Client: My target is the bacterial protein YukD: MEDSEKVIVNFVNENNGKRHELEIPLNITAKALVTALNKAYNLQIDEANENECYMACEQPIAFLKGNRVLEDFGVRNGSTIIFGRK

My starting nanobody, numbered sequentially like the target, is: EVQLVESGGGLVQPGGSLRLSCAASGFSLGGVPPIGWVRRAPGKGEELVARIFSKYGITSYADSVKGRFTISADISKNTAYLQMNSLRVEDTAVYYCARTKFMDDWSADDVDYWGQGTLVTVSS

In silico complex, binder last:
Amino acid sequence: MEDSEKVIVNFVNENNGKRHELEIPLNITAKALVTALNKAYNLQIDEANENECYMACEQPIAFLKGNRVLEDFGVRNGSTIIFGRK
Amino acid sequence: EVQLVESGGGLVQPGGSLRLSCAASGFSLGGVPPIGWVRRAPGKGEELVARIFSKYGITSYADSVKGRFTISADISKNTAYLQMNSLRVEDTAVYYCARTKFMDDWSADDVDYWGQGTLVTVSS
Repeated sequence: MEDSEKVIVNFVNENNGKRHELEIPLNITAKALVTALNKAYNLQIDEANENECYMACEQPIAFLKGNRVLEDFGVRNGSTIIFGRK
Repeated sequence: EVQLVESGGGLVQPGGSLRLSCAASGFSLGGVPPIGWVRRAPGKGEELVARIFSKYGITSYADSVKGRFTISADISKNTAYLQMNSLRVEDTAVYYCARTKFMDDWSADDVDYWGQGTLVTVSS
């Protein structure tokens, strides 16, 4: 089996105040994650607009965007991924 | 034309295991909204058990089943699975494969398609 290690994160949508506990693989890119959550939660992000196609992260503090994999950002069990920050 | 066909339910003792399958037709698991498992026990409402967004491998579970149940998908066979381990009497329910529009909290109104259901009975 390919090493598709998964971690448990909290996804927070600040626009509606909801939190979701998710298991996500670390070997997908930040852009793939944003795109996946956009579709899965109907966030209505314009995926072609680089100024919109990102999410904030805590633990570690980072902006998740672009073509690097989540592992390289340091995403781990207990990380929080945030949509809707103004 | 979209169909979800469950299999794998049955009678099992507490502590036992079952693997449910949901064969999808009329759409591809690799390119569509989440698929999941919902259960109904007598006298209880619907409980979302597990969901998977197959293309990206993103999953979520109800607190009542975390660590015991694992949802997965085989896109090449267009089939989703629910591996249920360490079964308890309270897991007794009819289990439905369901396709939803989104992974947020859902109601029956958000389900596009339901399977027919498969009964899981956990009893000594």

Consultant: All the structures and outcomes here are computed rather than measured, with each design judged at its predicted interface.

Client: In the binder's CDR2, I58 rests against target L22 and I24. Is I58N tolerated without loss of predicted affinity?

Consultant: No, predicted affinity falls sharply, and the design has no reliable pose. A small polar amide is probably a poor partner for those two hydrophobic side chains. I58 stays.

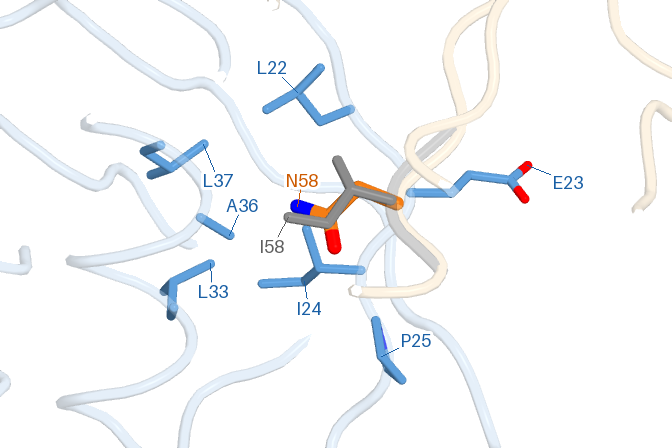
I58N laid onto the earlier pose near target L22, I24 and L33, with the old side chain gray, the new one orange and target residues blue. Here and below, any dashes link polar atoms that lie close in one sampled model; the text goes by what most predictions agree on, which may be fewer bonds.

Client: Binder Y56 touches target A32 and A36, the G57 backbone hydrogen-bonds to target K6, and F102 in CDR3 meets target A40 and N42. How does Y56T+G57E+F102Y compare with the start?

Consultant: It probably underperforms, so it is dropped. Its placement is too uncertain to describe new contacts. Losing the ring at 56 or glycine's flexibility at 57 could matter, but this design cannot separate the swaps.

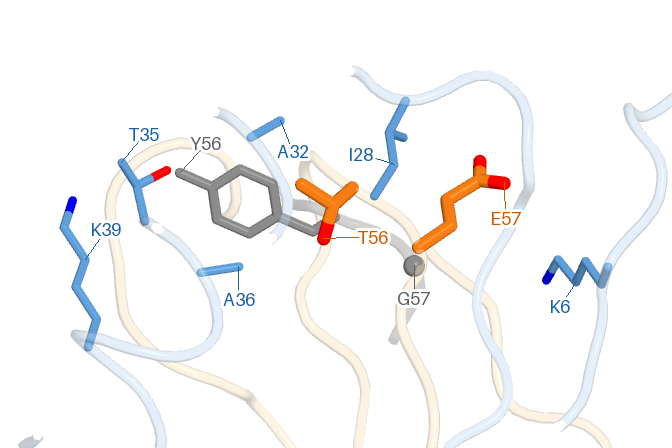
Y56T and G57E near target K6, A32 and A36.

Client: Back at the contact with target L22 and I24, could I58R cost the binder some of its modelled grip?

Consultant: Yes, the predicted grip loosens greatly, and no dependable pose emerges. Arginine would bring a long, charged side chain to a nonpolar patch, where shedding its water is likely costly. The start remains the best design so far.

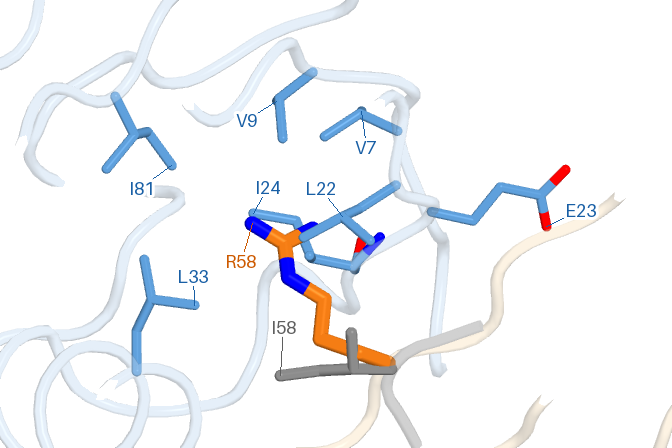
I58R laid onto the earlier pose near target L22, E23 and I24.

Client: K101 in CDR3 has no steady contact with the target. Is K101I expected to strengthen binding?

Consultant: No, it is predicted to weaken it a great deal, so K101 stays. There is no trustworthy pose, and the contacts don't explain the loss. An effect on the loop's shape is one possibility.

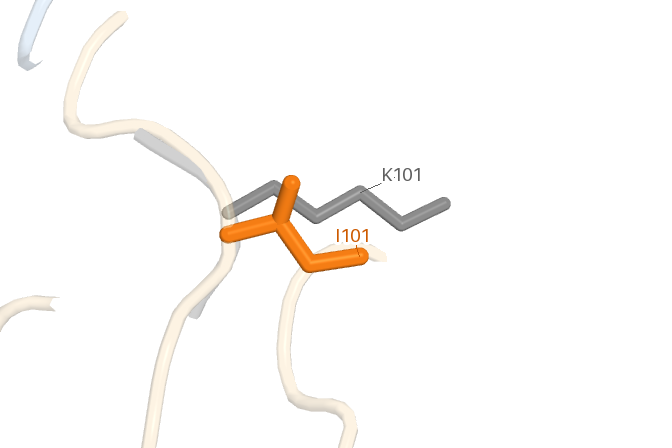
K101I, with no target residue close enough to be drawn.

Client: F53 in CDR2 lies against target K39 and A40. Binder M103 touches target A40 and Y41 and shares a backbone hydrogen bond with A40, while K101 has no steady partner. Tell me if F53H+K101R+M103F compromises computed binding.

Consultant: Yes, predicted binding is badly compromised, and none of the swaps is kept. The binder cannot be placed with confidence. A more polar ring at 53 or a rigid one at 103 may fit poorly, though the swap at 101 could also contribute.

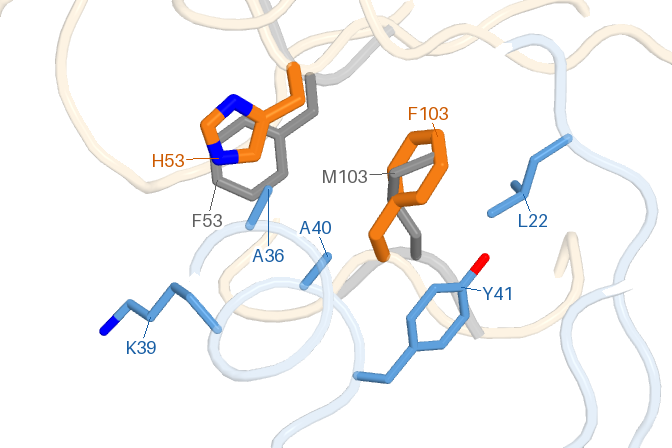
M103F and F53H near target K39, A40 and Y41.

Client: F53 and I58 cover target K39, A40, L22 and I24 between them, and D104 in CDR3 touches target Y41. Is F53I+I58M+D104F worth synthesizing, going by its predicted affinity?

Consultant: No, it is expected to bind far worse, and its pose is unresolved. Reshaping these contacts together may spoil the fit, but no single swap can be blamed. The start still leads.

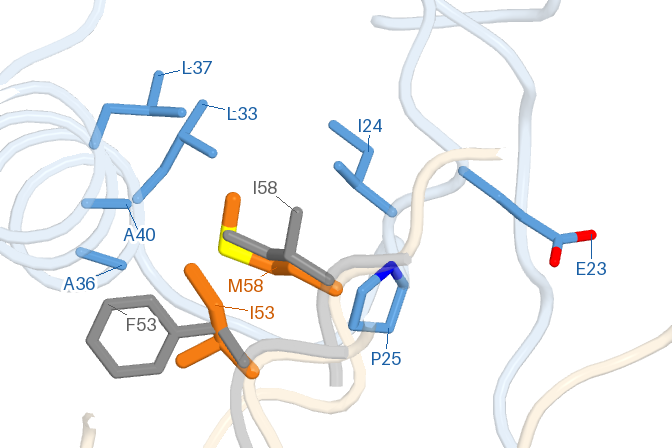
I58M and F53I near target I24, A36 and A40.

Client: V32 in CDR1 makes no lasting target contact. Is V32D tolerated without loss of modelled affinity?

Consultant: Yes, and predicted affinity even improves, making this the best design so far. D32 has no steady partner either, so the contacts don't explain the gain. Aspartate may simply suit an exposed loop better than valine.

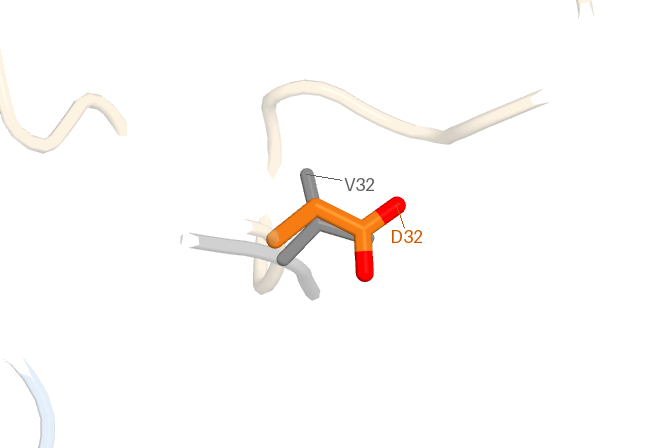
V32D, with no target residue near enough to be drawn.

Client: Nearby in CDR1, P34 also lacks a steady contact. Evaluate P34I against the V32D design.

Consultant: It probably outperforms it by a wide margin. I34 now presses against target A40, and binder D32 gains both packing and a salt bridge with target K39. Isoleucine likely supplies a hydrophobic surface for the target helix, while removing proline may let the loop settle closer. Both swaps carry forward.

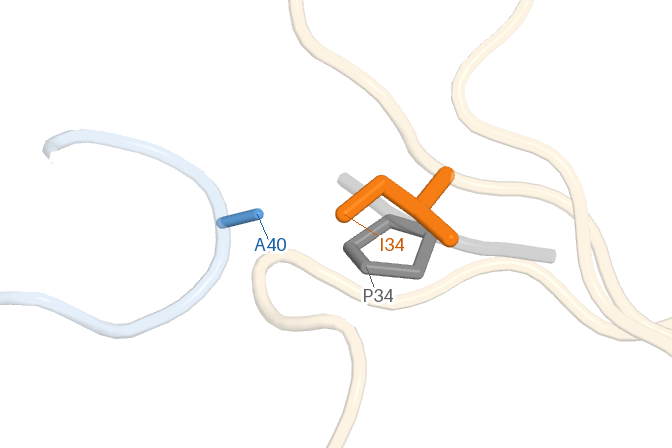
P34I beside target A40.

Client: Binder M103 sits against target A40 and Y41, with its backbone bonded to A40. Could M103W cost some predicted grip?

Consultant: Yes, the modelled grip loosens. W103 keeps those contacts, reaches target L22 and hydrogen-bonds to Y41, but binder F102 loses its contact with A40. The bulky ring may gain its contacts by displacing its neighbour, so M103 stays.

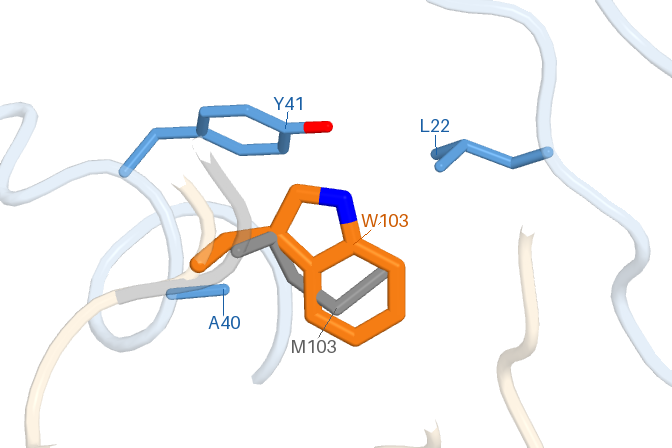
M103W near target L22, A40 and Y41.

Client: Binder F53 now touches target A36, K39 and A40, while T100 and A108 in CDR3 have no steady partners. Is F53M+T100I+A108V expected to strengthen binding?

Consultant: Yes, that is the prediction, and it becomes the best design so far. M53 touches the same residues, and I100 and V108 still make no steady contact. The salt bridge from binder D32 to target K39 goes, but so does a close approach between binder K55 and that same lysine. Less repulsion, a more adaptable side chain at 53 or a better supported CDR3 could each help, so the credit belongs to the set.

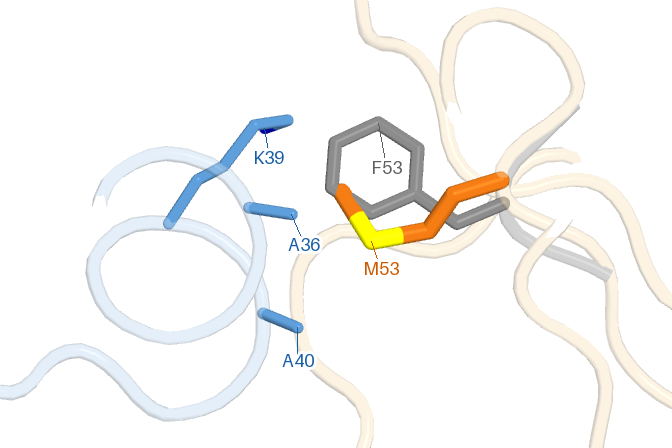
F53M beside target A36, K39 and A40.

Client: P33 in CDR1 has no steady contact, I34 touches target A40, and Y56 lies on target A32 and A36. Tell me if P33Q+I34G+Y56N compromises modelled binding.

Consultant: Yes, severely in the predictions, so it is set aside. Q33 finds no partner, G34 loses A40, and N56 only grazes target P25, I28, A32 and A36. Binder F102 also loses A40. Salt bridges form from binder D32 to target K39 and binder D105 to target K18, but they apparently cannot make up for the lost nonpolar packing.

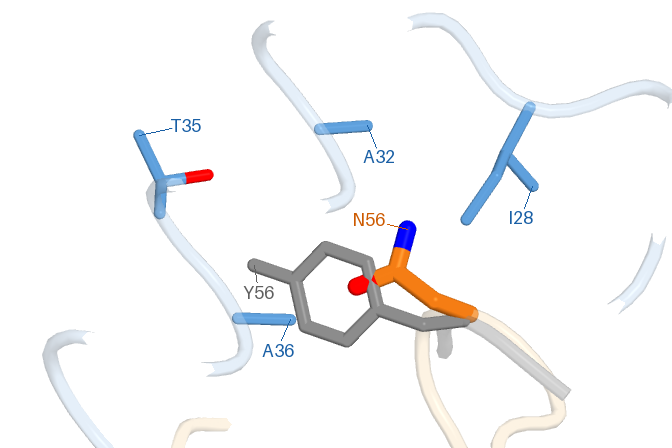
Y56N near target I28, A32, T35 and A36.

Client: Binder I58 still rests on target L22 and I24. Is I58Y worth making if I want higher predicted affinity?

Consultant: No, it is expected to bind much worse. Y58 keeps I24, loses L22, reaches target P25, I28, L33, A36 and L37, and hydrogen-bonds to the L33 backbone. Next door, binder T59 trades a hydrogen bond with target K6 for one with E23. That suggests the ring pushes CDR2 out of its preferred position. I58 is retained.

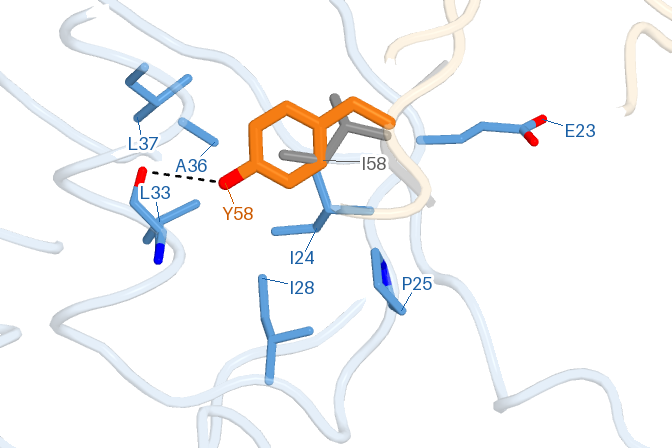
I58Y among target I24, P25, I28, L33, A36 and L37.

Client: Binder F102 contacts target A40 and N42. Is F102Y alone tolerated without loss of computed affinity?

Consultant: Yes, with predicted affinity about unchanged. Y102 keeps both contacts, so the ring seems to do the work and the hydroxyl adds little. With no clear gain, F102 stays.

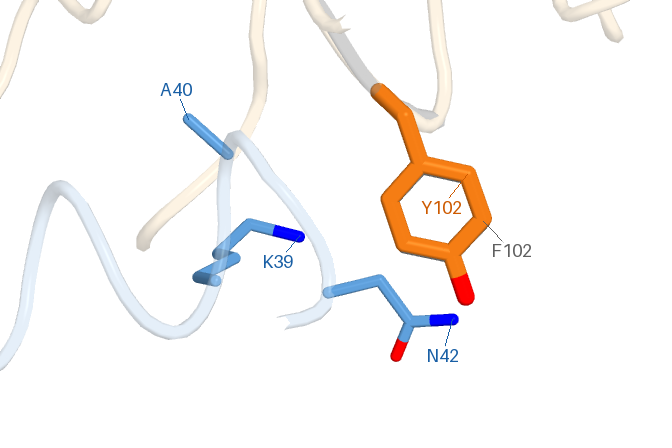
F102Y near target K39, A40 and N42.

Client: Returning to the CDR2 contact with target L22 and I24, how does I58W compare with the best design so far?

Consultant: It probably falls far short and is not kept. W58 holds both contacts and adds target I28, L33, A36 and L37, while binder T59 again trades its K6 hydrogen bond for one to E23. Alongside asparagine, arginine and tyrosine, this suggests the site needs isoleucine's compact shape as well as its hydrophobicity.

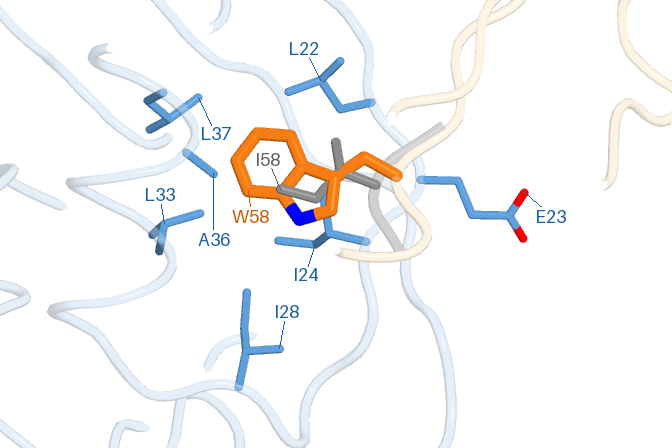
I58W among target L22, I24, I28, L33, A36 and L37.

Client: Binder D104 touches target Y41 and, in the current design, forms a salt bridge with target K18. Could D104S cost some modelled grip?

Consultant: No, the predicted grip stays about as before. S104 loses the salt bridge and only brushes target H20, A40 and Y41. The charge pair may be worth little because water competes for both partners. D104 remains in place.

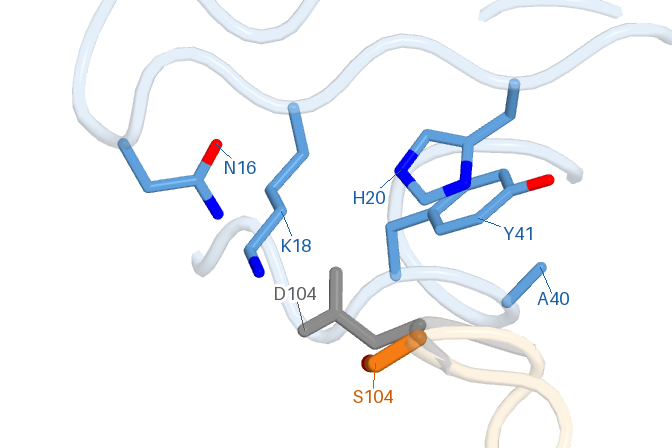
D104S near target K18, H20, A40 and Y41.

Client: Binder M53 lies along target A36, K39 and A40. Is M53W expected to strengthen binding?

Consultant: No, it is predicted to weaken it greatly, so M53 stays. W53 touches the same residues, and the contacts alone don't explain the drop. Since phenylalanine and methionine are both accommodated, tryptophan may be too bulky against this helix.

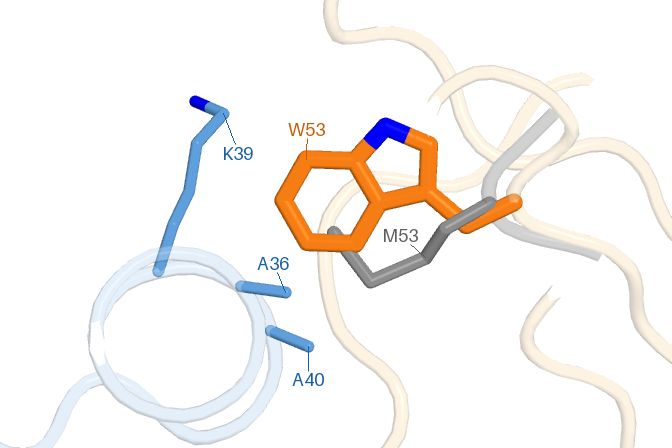
M53W beside target A36, K39 and A40.

Client: Binder D32 touches target K39, Y56 covers target A32 and A36, and M103 meets target A40 and Y41. Tell me if D32N+Y56R+M103V compromises predicted binding.

Consultant: Yes, computed binding suffers heavily, with no credible pose, and the swaps are discarded. Removing a negative charge and adding a positive one near K39 may be unfavorable, and valine lacks methionine's reach. Their separate effects are unknown.

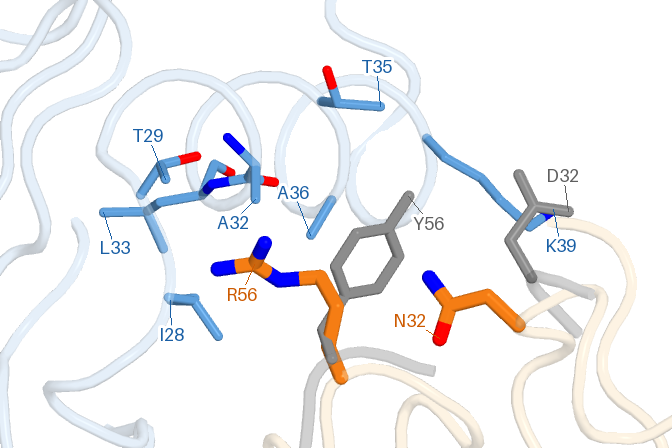
Y56R and D32N laid onto the earlier pose near target A32, A36 and K39.

Client: Binder P33 has no steady target partner. Does the expected affinity of P33Y make it worth synthesizing?

Consultant: Probably not, as predicted binding looks unchanged. Y33 makes no steady contact either, which suggests this side chain contributes little to the interface. P33 is kept.

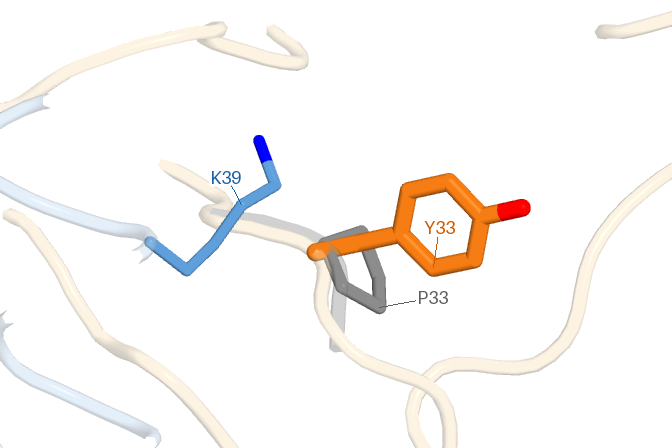
P33Y near target K39.

Client: Binder D32 meets target K39, Y56 meets target A32 and A36, and D104 meets target K18 and Y41. Is D32Y+Y56N+D104Q tolerated without loss of modelled affinity?

Consultant: No, the predicted loss is large, and the pose is too uncertain to read. Serine is tolerated at 104, so I suspect the swaps at 32 and 56 more, although glutamine could behave differently. None carries forward.

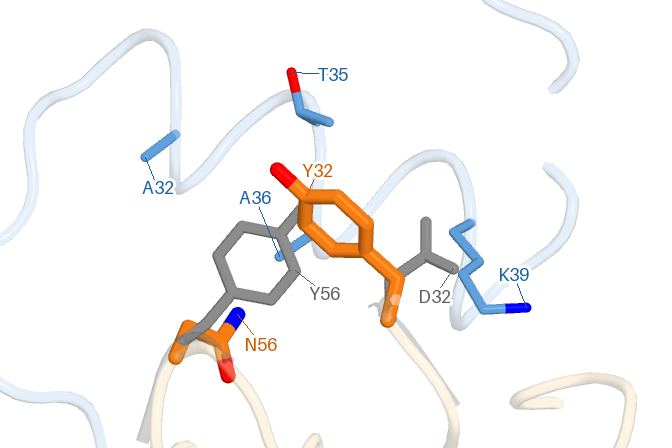
Y56N and D32Y laid onto the earlier pose near target A32, T35, A36 and K39.

Client: Which design is best overall?

Consultant: V32D+P34I+F53M+T100I+A108V, which has a confidently modelled interface and is predicted to bind far better than the start. Its sequence is: EVQLVESGGGLVQPGGSLRLSCAASGFSLGGDPIIGWVRRAPGKGEELVARIMSKYGITSYADSVKGRFTISADISKNTAYLQMNSLRVEDTAVYYCARIKFMDDWSVDDVDYWGQGTLVTVSS

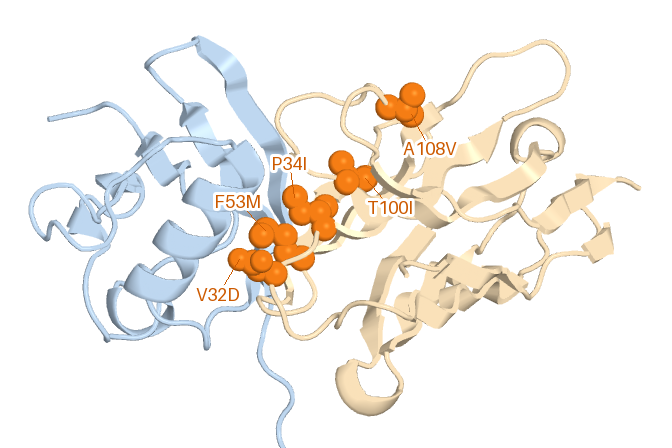
The whole final complex, with the target pale blue, the binder pale orange and side chains that differ from the start as orange spheres.

Client: What does this target want from a binder?

Consultant: The predictions favor closely fitting nonpolar side chains on two target surfaces. On the strand bearing L22 and I24, they favor isoleucine at binder position 58 over every replacement tried. Polar contacts flank it, from binder G57 and T59 to target K6, from the T59 backbone to target E23, and from framework K66 to target E21, though none is tested alone.

On the target's helical face, from A32 to Y41, they favor binder I34, M53, Y56 and M103, with phenylalanine or tyrosine at 102 and aspartate at 32 near target K39. Single swaps support D32, I34 and M103. The gain with M53 is shared with I100 and V108, and the case for Y56 rests on combined swaps. Positions 33 and 104 look more forgiving, whereas K101 seems worth keeping despite having no steady contact.

The predictions argue against polar, charged or aromatic residues at 58, tryptophan at 53 or 103, and giving up packing on the helix for salt bridges. A larger side chain can touch more of this target and still lower predicted affinity.